# Mutating a minibinder against a bacterial DUF2202 protein

The target is a bacterial DUF2202 domain-containing protein, or possibly one domain of it.

Target sequence: MKTTQIVLALTVAVVTACSSDDGPTTTTVAVTTEVQAAMTAAIQDEYHAEETYLRVLADFGNTLPFYNVVYAEQRHSASLAALFERRGLPVPVSIWHLNNVPRFASVAAACAGAAGAEVANIALYDNALALTLPTDVRNVLTNNRRASLEKHLPAFEVCR

Starting minibinder: DEERRRAFEQAVIENKLASLRFVEAVRSEGRDGPDVERAREEQKRAFAEFYAAMRDLTDEEIDRLIERGSEKLRRRLARR

In silico complex, binder last:
Amino acid sequence: MKTTQIVLALTVAVVTACSSDDGPTTTTVAVTTEVQAAMTAAIQDEYHAEETYLRVLADFGNTLPFYNVVYAEQRHSASLAALFERRGLPVPVSIWHLNNVPRFASVAAACAGAAGAEVANIALYDNALALTLPTDVRNVLTNNRRASLEKHLPAFEVCR
Amino acid sequence: DEERRRAFEQAVIENKLASLRFVEAVRSEGRDGPDVERAREEQKRAFAEFYAAMRDLTDEEIDRLIERGSEKLRRRLARR
């Protein structure tokens, strides 16, 4: 008997989508499986960049622009993690380690590799931004893409 | 508020220092060096604090305070 689909209990539970704990007046909008996959790809790419740039710093010392850009990747990862957490979704754990990210023969080679990685990162964000996205998701992806395009890529082009 | 912004700026500095200590441990001792695991754990904890402190700030405040904290740290390290 389906009537009991009870809507009643579900109605109360469903109203949790209007949870009062969503911070500043904005209601968190659920994401589709496709958008969640795009968010996952984005955060793993930021984790990869972070670990790669840490590898470069470990190999060559405190070298610009890597010293500054690695922390920007951490900020990008944190912003993406917040999108998962707001929705009660598990935050993806990085699959990247110092032993499974690229190593380079010189700082100039690392800069060239990093420039290429930033181009790929921008393209990843372009693909995700082509989806229909909740406003908070769109804002984070836009801000992270802007940093890669306007700050990181030029910085690495200078040192390649 | 002012207290939250100050706490976040400090969390930025501590997160950056933890990352630097981890890199230094790896660079001086190798990946399997005696302090590397502890330094990685400290880095993860500092990142968690940075992330937690970030939640209550606007994107503009976050970007501004990261820039301020990073520059403050850079000047501090240069004065050594």

Every structure and outcome here comes from computation, and none from a lab measurement.

## 1. Asn15Ser + Arg55Lys + Asp59Gln

This trio is a probable impairment to binding. In the baseline, the best design so far, Asn15 on helix 1 hydrogen-bonds to target Gln74, and the binder's loop residue Arg55 forms a salt bridge with target Glu85. Asp59 on helix 3 pairs with target Arg75 and hydrogen-bonds to target Asn143. The mutant cannot be placed reliably, so its contacts are unknown and no single mutation can be blamed.

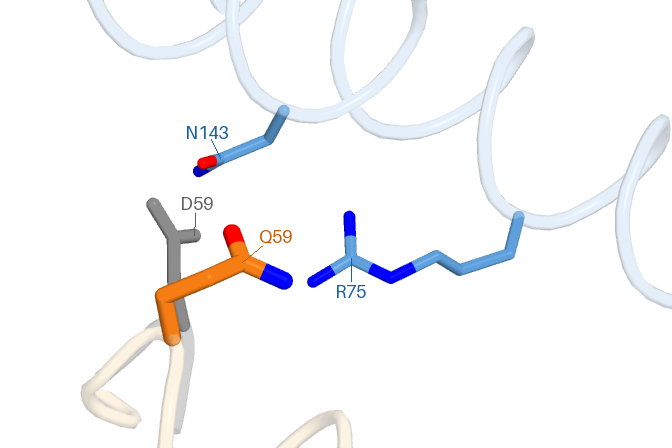
Asp59Gln overlaid on the baseline pose, with the old side chain in gray, the new one in orange, and target Arg75 and Asn143 in blue. The close-ups each come from a single predicted structure, whose polar contacts are dashed; a bond that most other predictions lack is treated as absent in the text.

## 2. Phe47Leu

Phe47Leu is a predicted loss for binding. The phenylalanine on helix 2 rests against target Gln74 and Ala78, and with leucine the binding mode becomes uncertain. Both are hydrophobic, which suggests that the ring's size or flat face matters here.

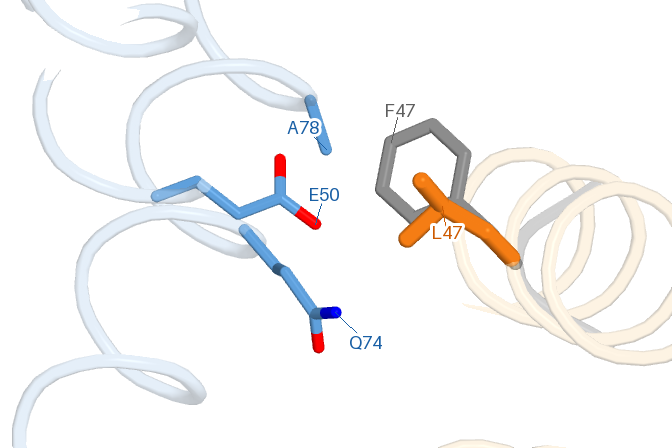
Phe47Leu with target Glu50, Gln74 and Ala78.

## 3. Val26Met + Phe50Tyr + Ile62Val

Consider these three together: predicted affinity is lowered. Val26 on helix 1 touches target Ala58 and Leu98, while Phe50 on helix 2 and Ile62 on helix 3 lean on target Arg75. The mutations lengthen the first, add a hydroxyl to the second and trim the third. Any could upset the fit, and no dependable pose emerges to say which.

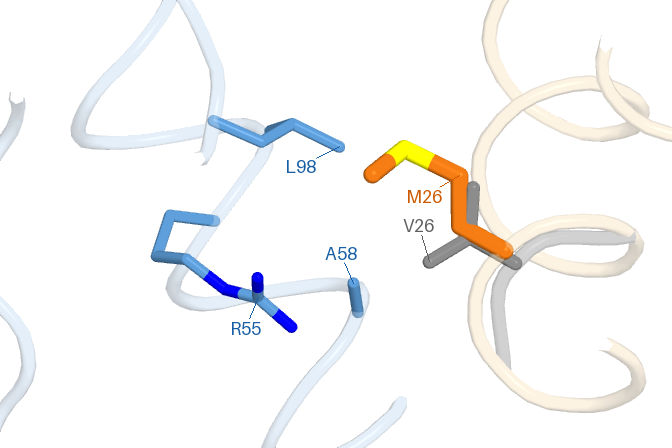
Val26Met overlaid on the baseline pose, with target Arg55, Ala58 and Leu98.

## 4. Gln43Glu

Against the baseline, Gln43Glu is predicted to make a poorer binder. Gln43 on helix 2 only grazes target Glu50, Leu54 and Gln74. The mutant's placement is uncertain, but glutamate is nearly the same shape as glutamine, so a negative charge beside Glu50 is a plausible culprit.

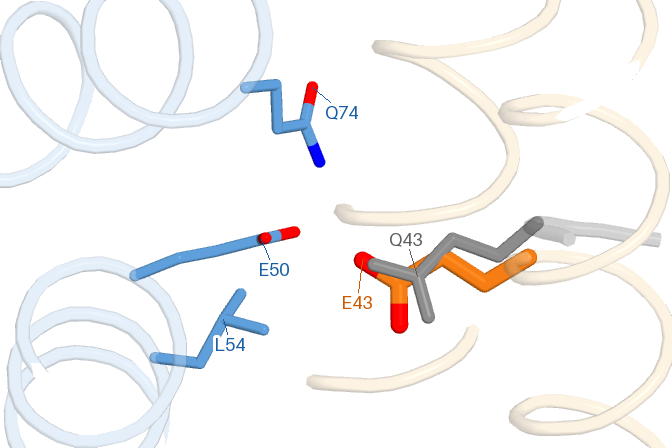
Gln43Glu with target Glu50, Leu54 and Gln74.

## 5. Arg31Phe

Arg31Phe is a probable impairment. Arg31, in the loop after helix 1, lies against target Asn99 and hydrogen-bonds to it. The phenylalanine mutant finds no convincing pose, perhaps because a rigid, bulky ring fits this loop badly.

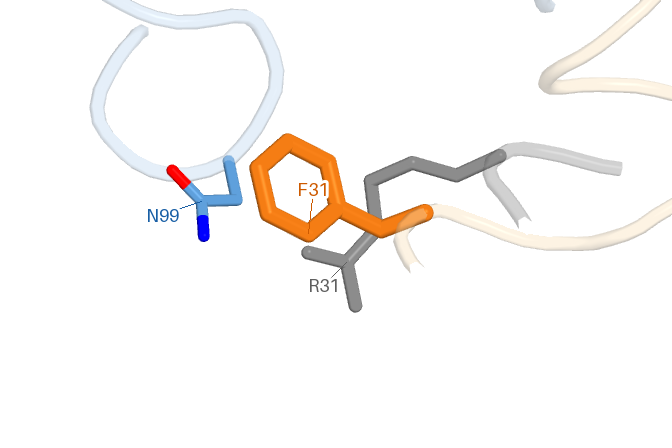
Arg31Phe with target Asn99.

## 6. Arg27Lys + Arg40Gln + Phe50Tyr

This combination is a computed loss for binding, again without a trustworthy pose. Arg27 on helix 1 hydrogen-bonds to the backbone of target Ala58 and touches target Gly61, and lysine offers fewer ways to donate such bonds. Glutamine cannot keep the salt bridge from Arg40 on helix 2 to target Glu51. Phe50Tyr, beside target Arg75, has now appeared in two losing mutants, but never alone.

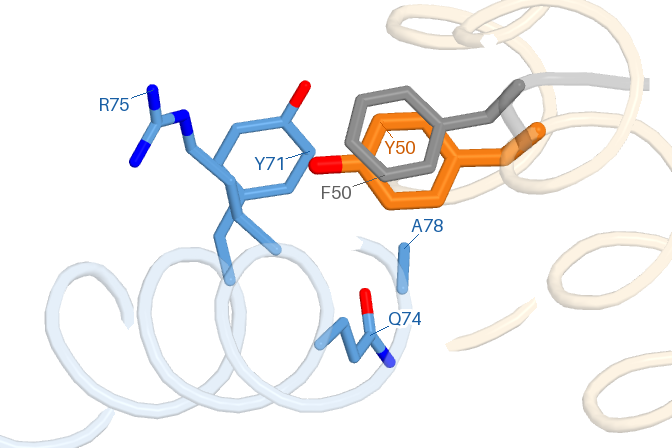
Phe50Tyr with target Tyr71, Gln74, Arg75 and Ala78.

## 7. Lys16Arg + Leu20His + Ser70Ala

With these three mutations, modelled affinity is lowered. On helix 1, Lys16 lies against target Tyr67 and Tyr71 and hydrogen-bonds to target Asn68, while Leu20 also meets Tyr67. Ser70 on helix 3 has no lasting contact with the target. The mutant cannot be positioned with confidence, and the three effects cannot be separated.

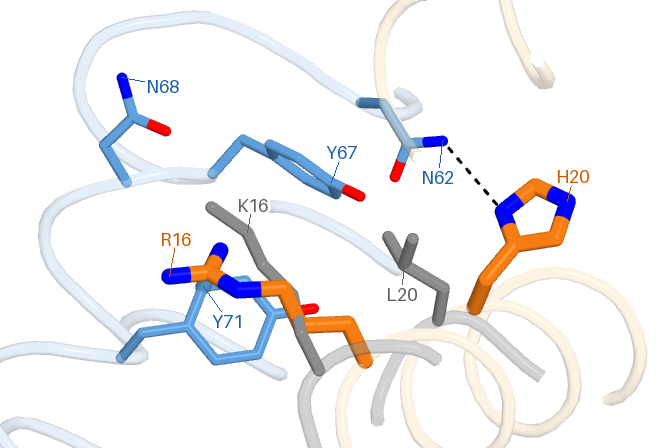
Lys16Arg and Leu20His with target Asn62, Tyr67, Asn68 and Tyr71.

## 8. Lys16Arg

Lys16Arg alone is predicted to make a far better binder, and it becomes the baseline. Arginine keeps the contact with target Tyr71 but gives up Tyr67 and Asn68. Its flat, charged tip may suit the aromatic ring better than lysine does.

Elsewhere, Arg27 gains a hydrogen bond to the backbone of target Leu57, Phe47 trades target Gln74 for Tyr47, and Phe50 reaches target Ala78. Tyr51 loses its contact with target Ala82 and its hydrogen bond to Glu85. In hindsight, the previous mutant probably suffered from its other mutations, most plausibly the polar histidine replacing Leu20.

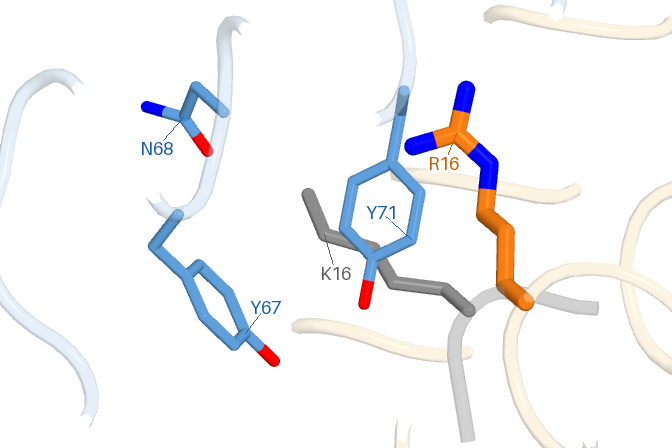
Lys16Arg with target Tyr67, Asn68 and Tyr71.

## 9. Arg31Met

Arg31Met is a probable improvement and is carried forward. Arg31 bonded to target Asn99, but it also sat near the like charges of target Arg55 and Arg103. Methionine is neutral and settles against target Leu98, while Val23 picks up target Ala58 and Arg27 lets go of target Leu57.

Relief from repulsion probably helps. Phenylalanine also removed the charge yet fared worse on the earlier baseline, so methionine's flexibility may matter too.

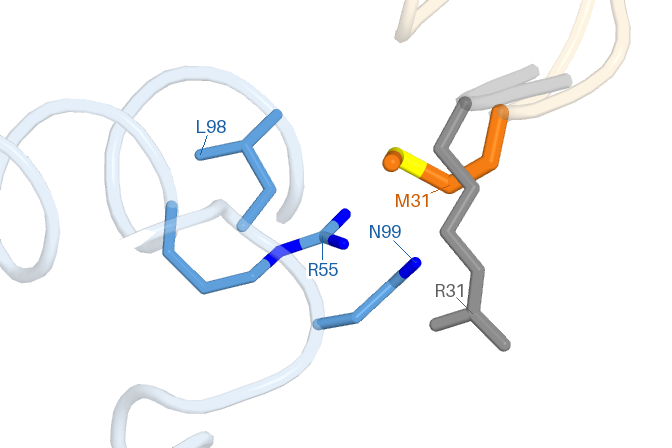
Arg31Met with target Arg55, Leu98 and Asn99.

## 10. Arg27Glu + Met54His + Ile62Asn

This set is a large predicted loss for binding, with no reliable pose. Glutamate cannot donate Arg27's hydrogen bond to the backbone of target Ala58. Met54 on helix 2 touches target Ala78, Ile62 touches target Arg75, and both get more polar replacements. Each change could plausibly hurt, but their shares are unknown.

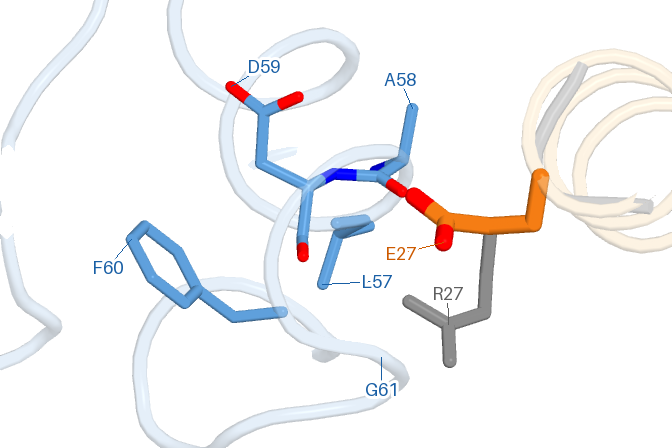
Arg27Glu overlaid on the baseline pose, with target Leu57, Ala58, Asp59, Phe60 and Gly61.

## 11. Asp32Glu

Consider Asp32Glu: predicted affinity is neither raised nor lowered, and the baseline stays. This loop position makes no persistent target contact with either residue, so a slightly longer acid has little to change.

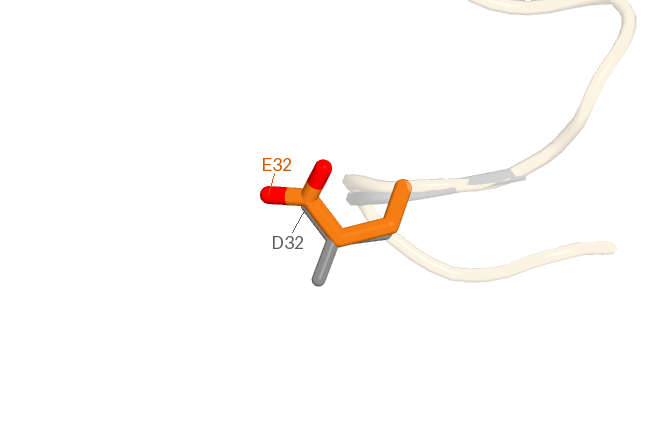
Asp32Glu, with no target residue near enough to draw.

## 12. Asp59Phe

Asp59Phe is predicted to leave a poorer binder. The binder's aspartate gives up its salt bridge with target Arg75, and the ring lies against target Asn139 and Val140 instead. Phe47 and Phe50 also adjust their packing, and Arg16 loses a backbone hydrogen bond to target Tyr71. On this baseline, the new contacts apparently fail to repay what is lost.

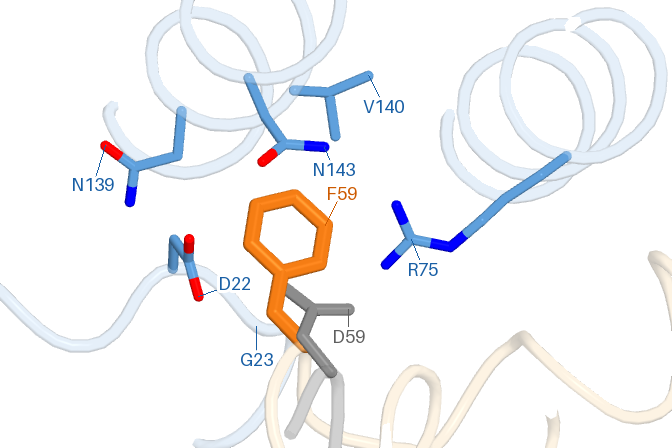
Asp59Phe with target residues including Arg75, Asn139, Val140 and Asn143.

## 13. Ser19Thr + Met31Asp + Ser70Ala

Together these are a probable improvement, and all three enter the baseline. Thr19 on helix 1 keeps serine's hydrogen bond to target Gln74 and adds packing against target Tyr71, presumably through its extra methyl group. Asp31 exchanges the contact with target Leu98 for a salt bridge with target Arg55, so this position now complements the nearby positive charge. Ala70 stays clear of the target.

Arg27 also regains the backbone of target Leu57, and Phe47 adds target Tyr47 and Ser77. The changes at 19 and 31 both make chemical sense, but neither is tested alone.

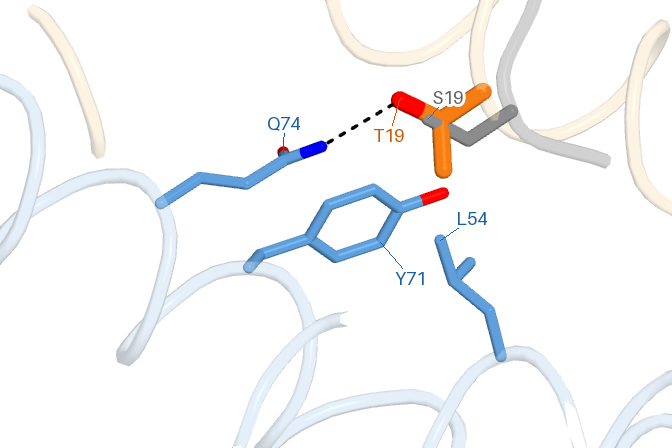
Ser19Thr with target Leu54, Tyr71 and Gln74.

## 14. Asp63Trp

Asp63Trp is a large computed loss for binding. Asp63 on helix 3 forms a salt bridge with target Arg75, which tryptophan merely brushes. Met54 also loses its contact with Arg75, and Phe47 and Tyr51 slip off target Tyr47 and Val91, respectively. The charge pair likely helps seat the surrounding interface, though tryptophan's bulk may add to the damage.

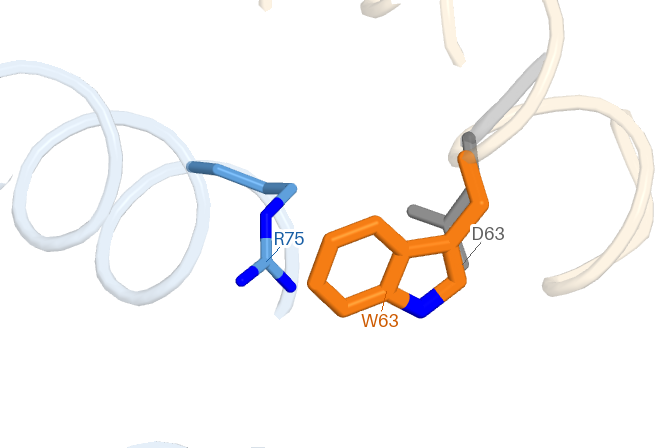
Asp63Trp with target Arg75.

## 15. Asp59Phe on the updated baseline

This time, Asp59Phe leaves predicted affinity about level, and it is not kept. The ring again meets target Asn139 and Val140, at the cost of aspartate's bonds to target Arg75 and Asn143. The binder's Arg55 gains a salt bridge with target Glu85, which may compensate. The same mutation can fare differently as the rest of the binder changes.

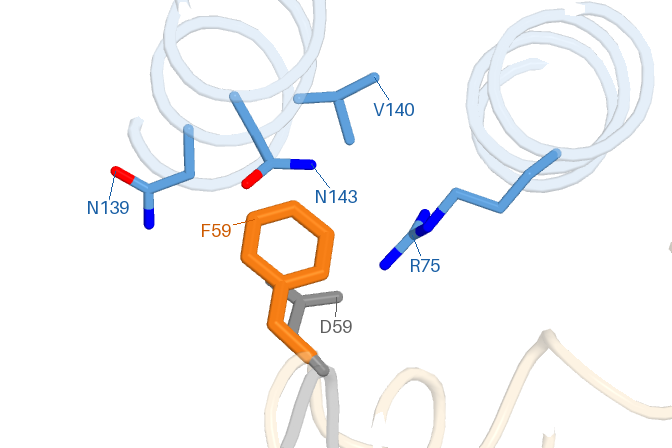
Asp59Phe with target Arg75, Asn139, Val140 and Asn143.

## 16. Gln43Tyr

Gln43Tyr is predicted to make a far poorer binder. Where glutamine hardly reached target Glu50 and Gln74, tyrosine hydrogen-bonds to both and presses against Leu54 and Gln74. However, Arg27 loses its bond to target Leu57, and Phe47 loses target Tyr47 and Ser77. The ring may be wedging the surfaces apart despite its own good-looking contacts.

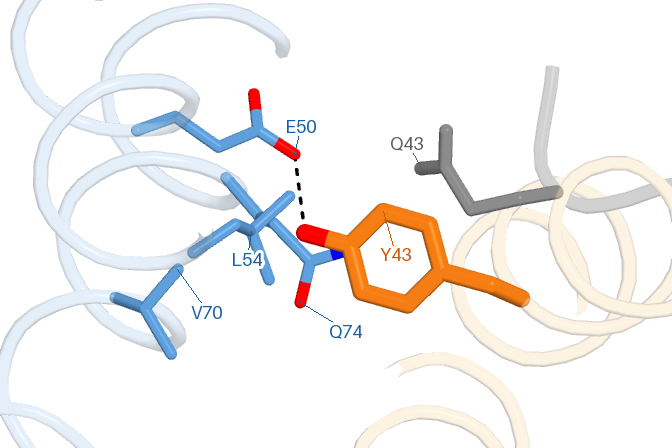
Gln43Tyr with target Glu50, Leu54, Val70 and Gln74.

## 17. Gln43Phe

Gln43Phe is a probable impairment, and a large one. The ring packs against target Leu54 and Gln74, and the whole binder shifts. Asn15 and Arg16 gain contacts with target Tyr71 and Tyr67, respectively, but Thr19 leaves target Tyr71, Phe22 leaves Leu98 and Arg27 loses Leu57. Since both aromatics do badly, bulk is a likelier problem than tyrosine's hydroxyl.

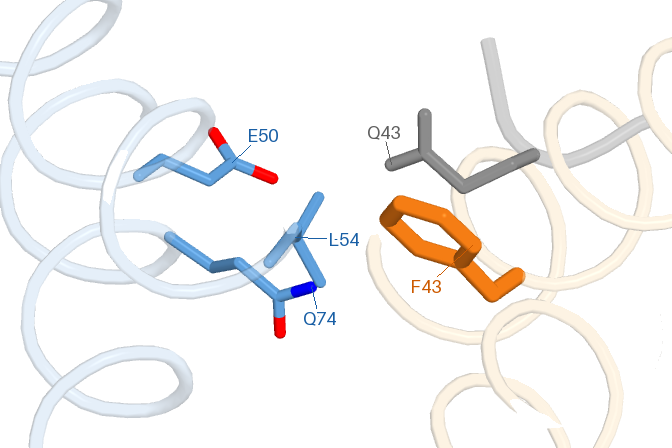
Gln43Phe with target Glu50, Leu54 and Gln74.

## The final design

The best design is mutant 13, which differs from the start by Lys16Arg + Ser19Thr + Arg31Asp + Ser70Ala. It is predicted to bind far better than the starting design, and its interface is modelled with confidence.

Final sequence: DEERRRAFEQAVIENRLATLRFVEAVRSEGDDGPDVERAREEQKRAFAEFYAAMRDLTDEEIDRLIERGAEKLRRRLARR

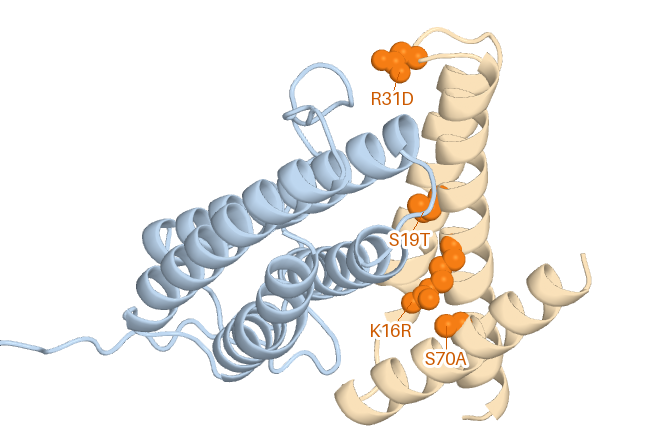
The final complex, with the target in pale blue, the binder in pale orange, and side chains that differ from the start as orange spheres.

## What this target wants

On binder helix 1, the predictions favor arginine at 16 against target Tyr71, the clearest single gain, and small polar residues (Asn15, Thr19) that bond to target Gln74. Leu20, Phe22, Val23 and Val26 supply hydrophobic contact with target Tyr67, Leu54, Leu57, Ala58 and Leu98, while Arg27 donates hydrogen bonds to the target's backbone. At loop position 31, near target Arg55, they favor flexible methionine over arginine, and the best design uses aspartate.

On helix 2, the favored design keeps Phe47, Phe50, Tyr51 and Met54 gathered around target Ala78, with Arg40 opposite target Glu51. On helix 3, Ile62 and Ile66 pack against target Arg75 while Asp59 and Asp63 pair with its charge. Asp63 appears to be the less dispensable acid.

The predictions argue against leucine at 47, phenylalanine at 31, tryptophan at 63, and glutamate or an aromatic ring at 43. There, glutamine's light touch does better than every replacement tried, including those that make more contact themselves.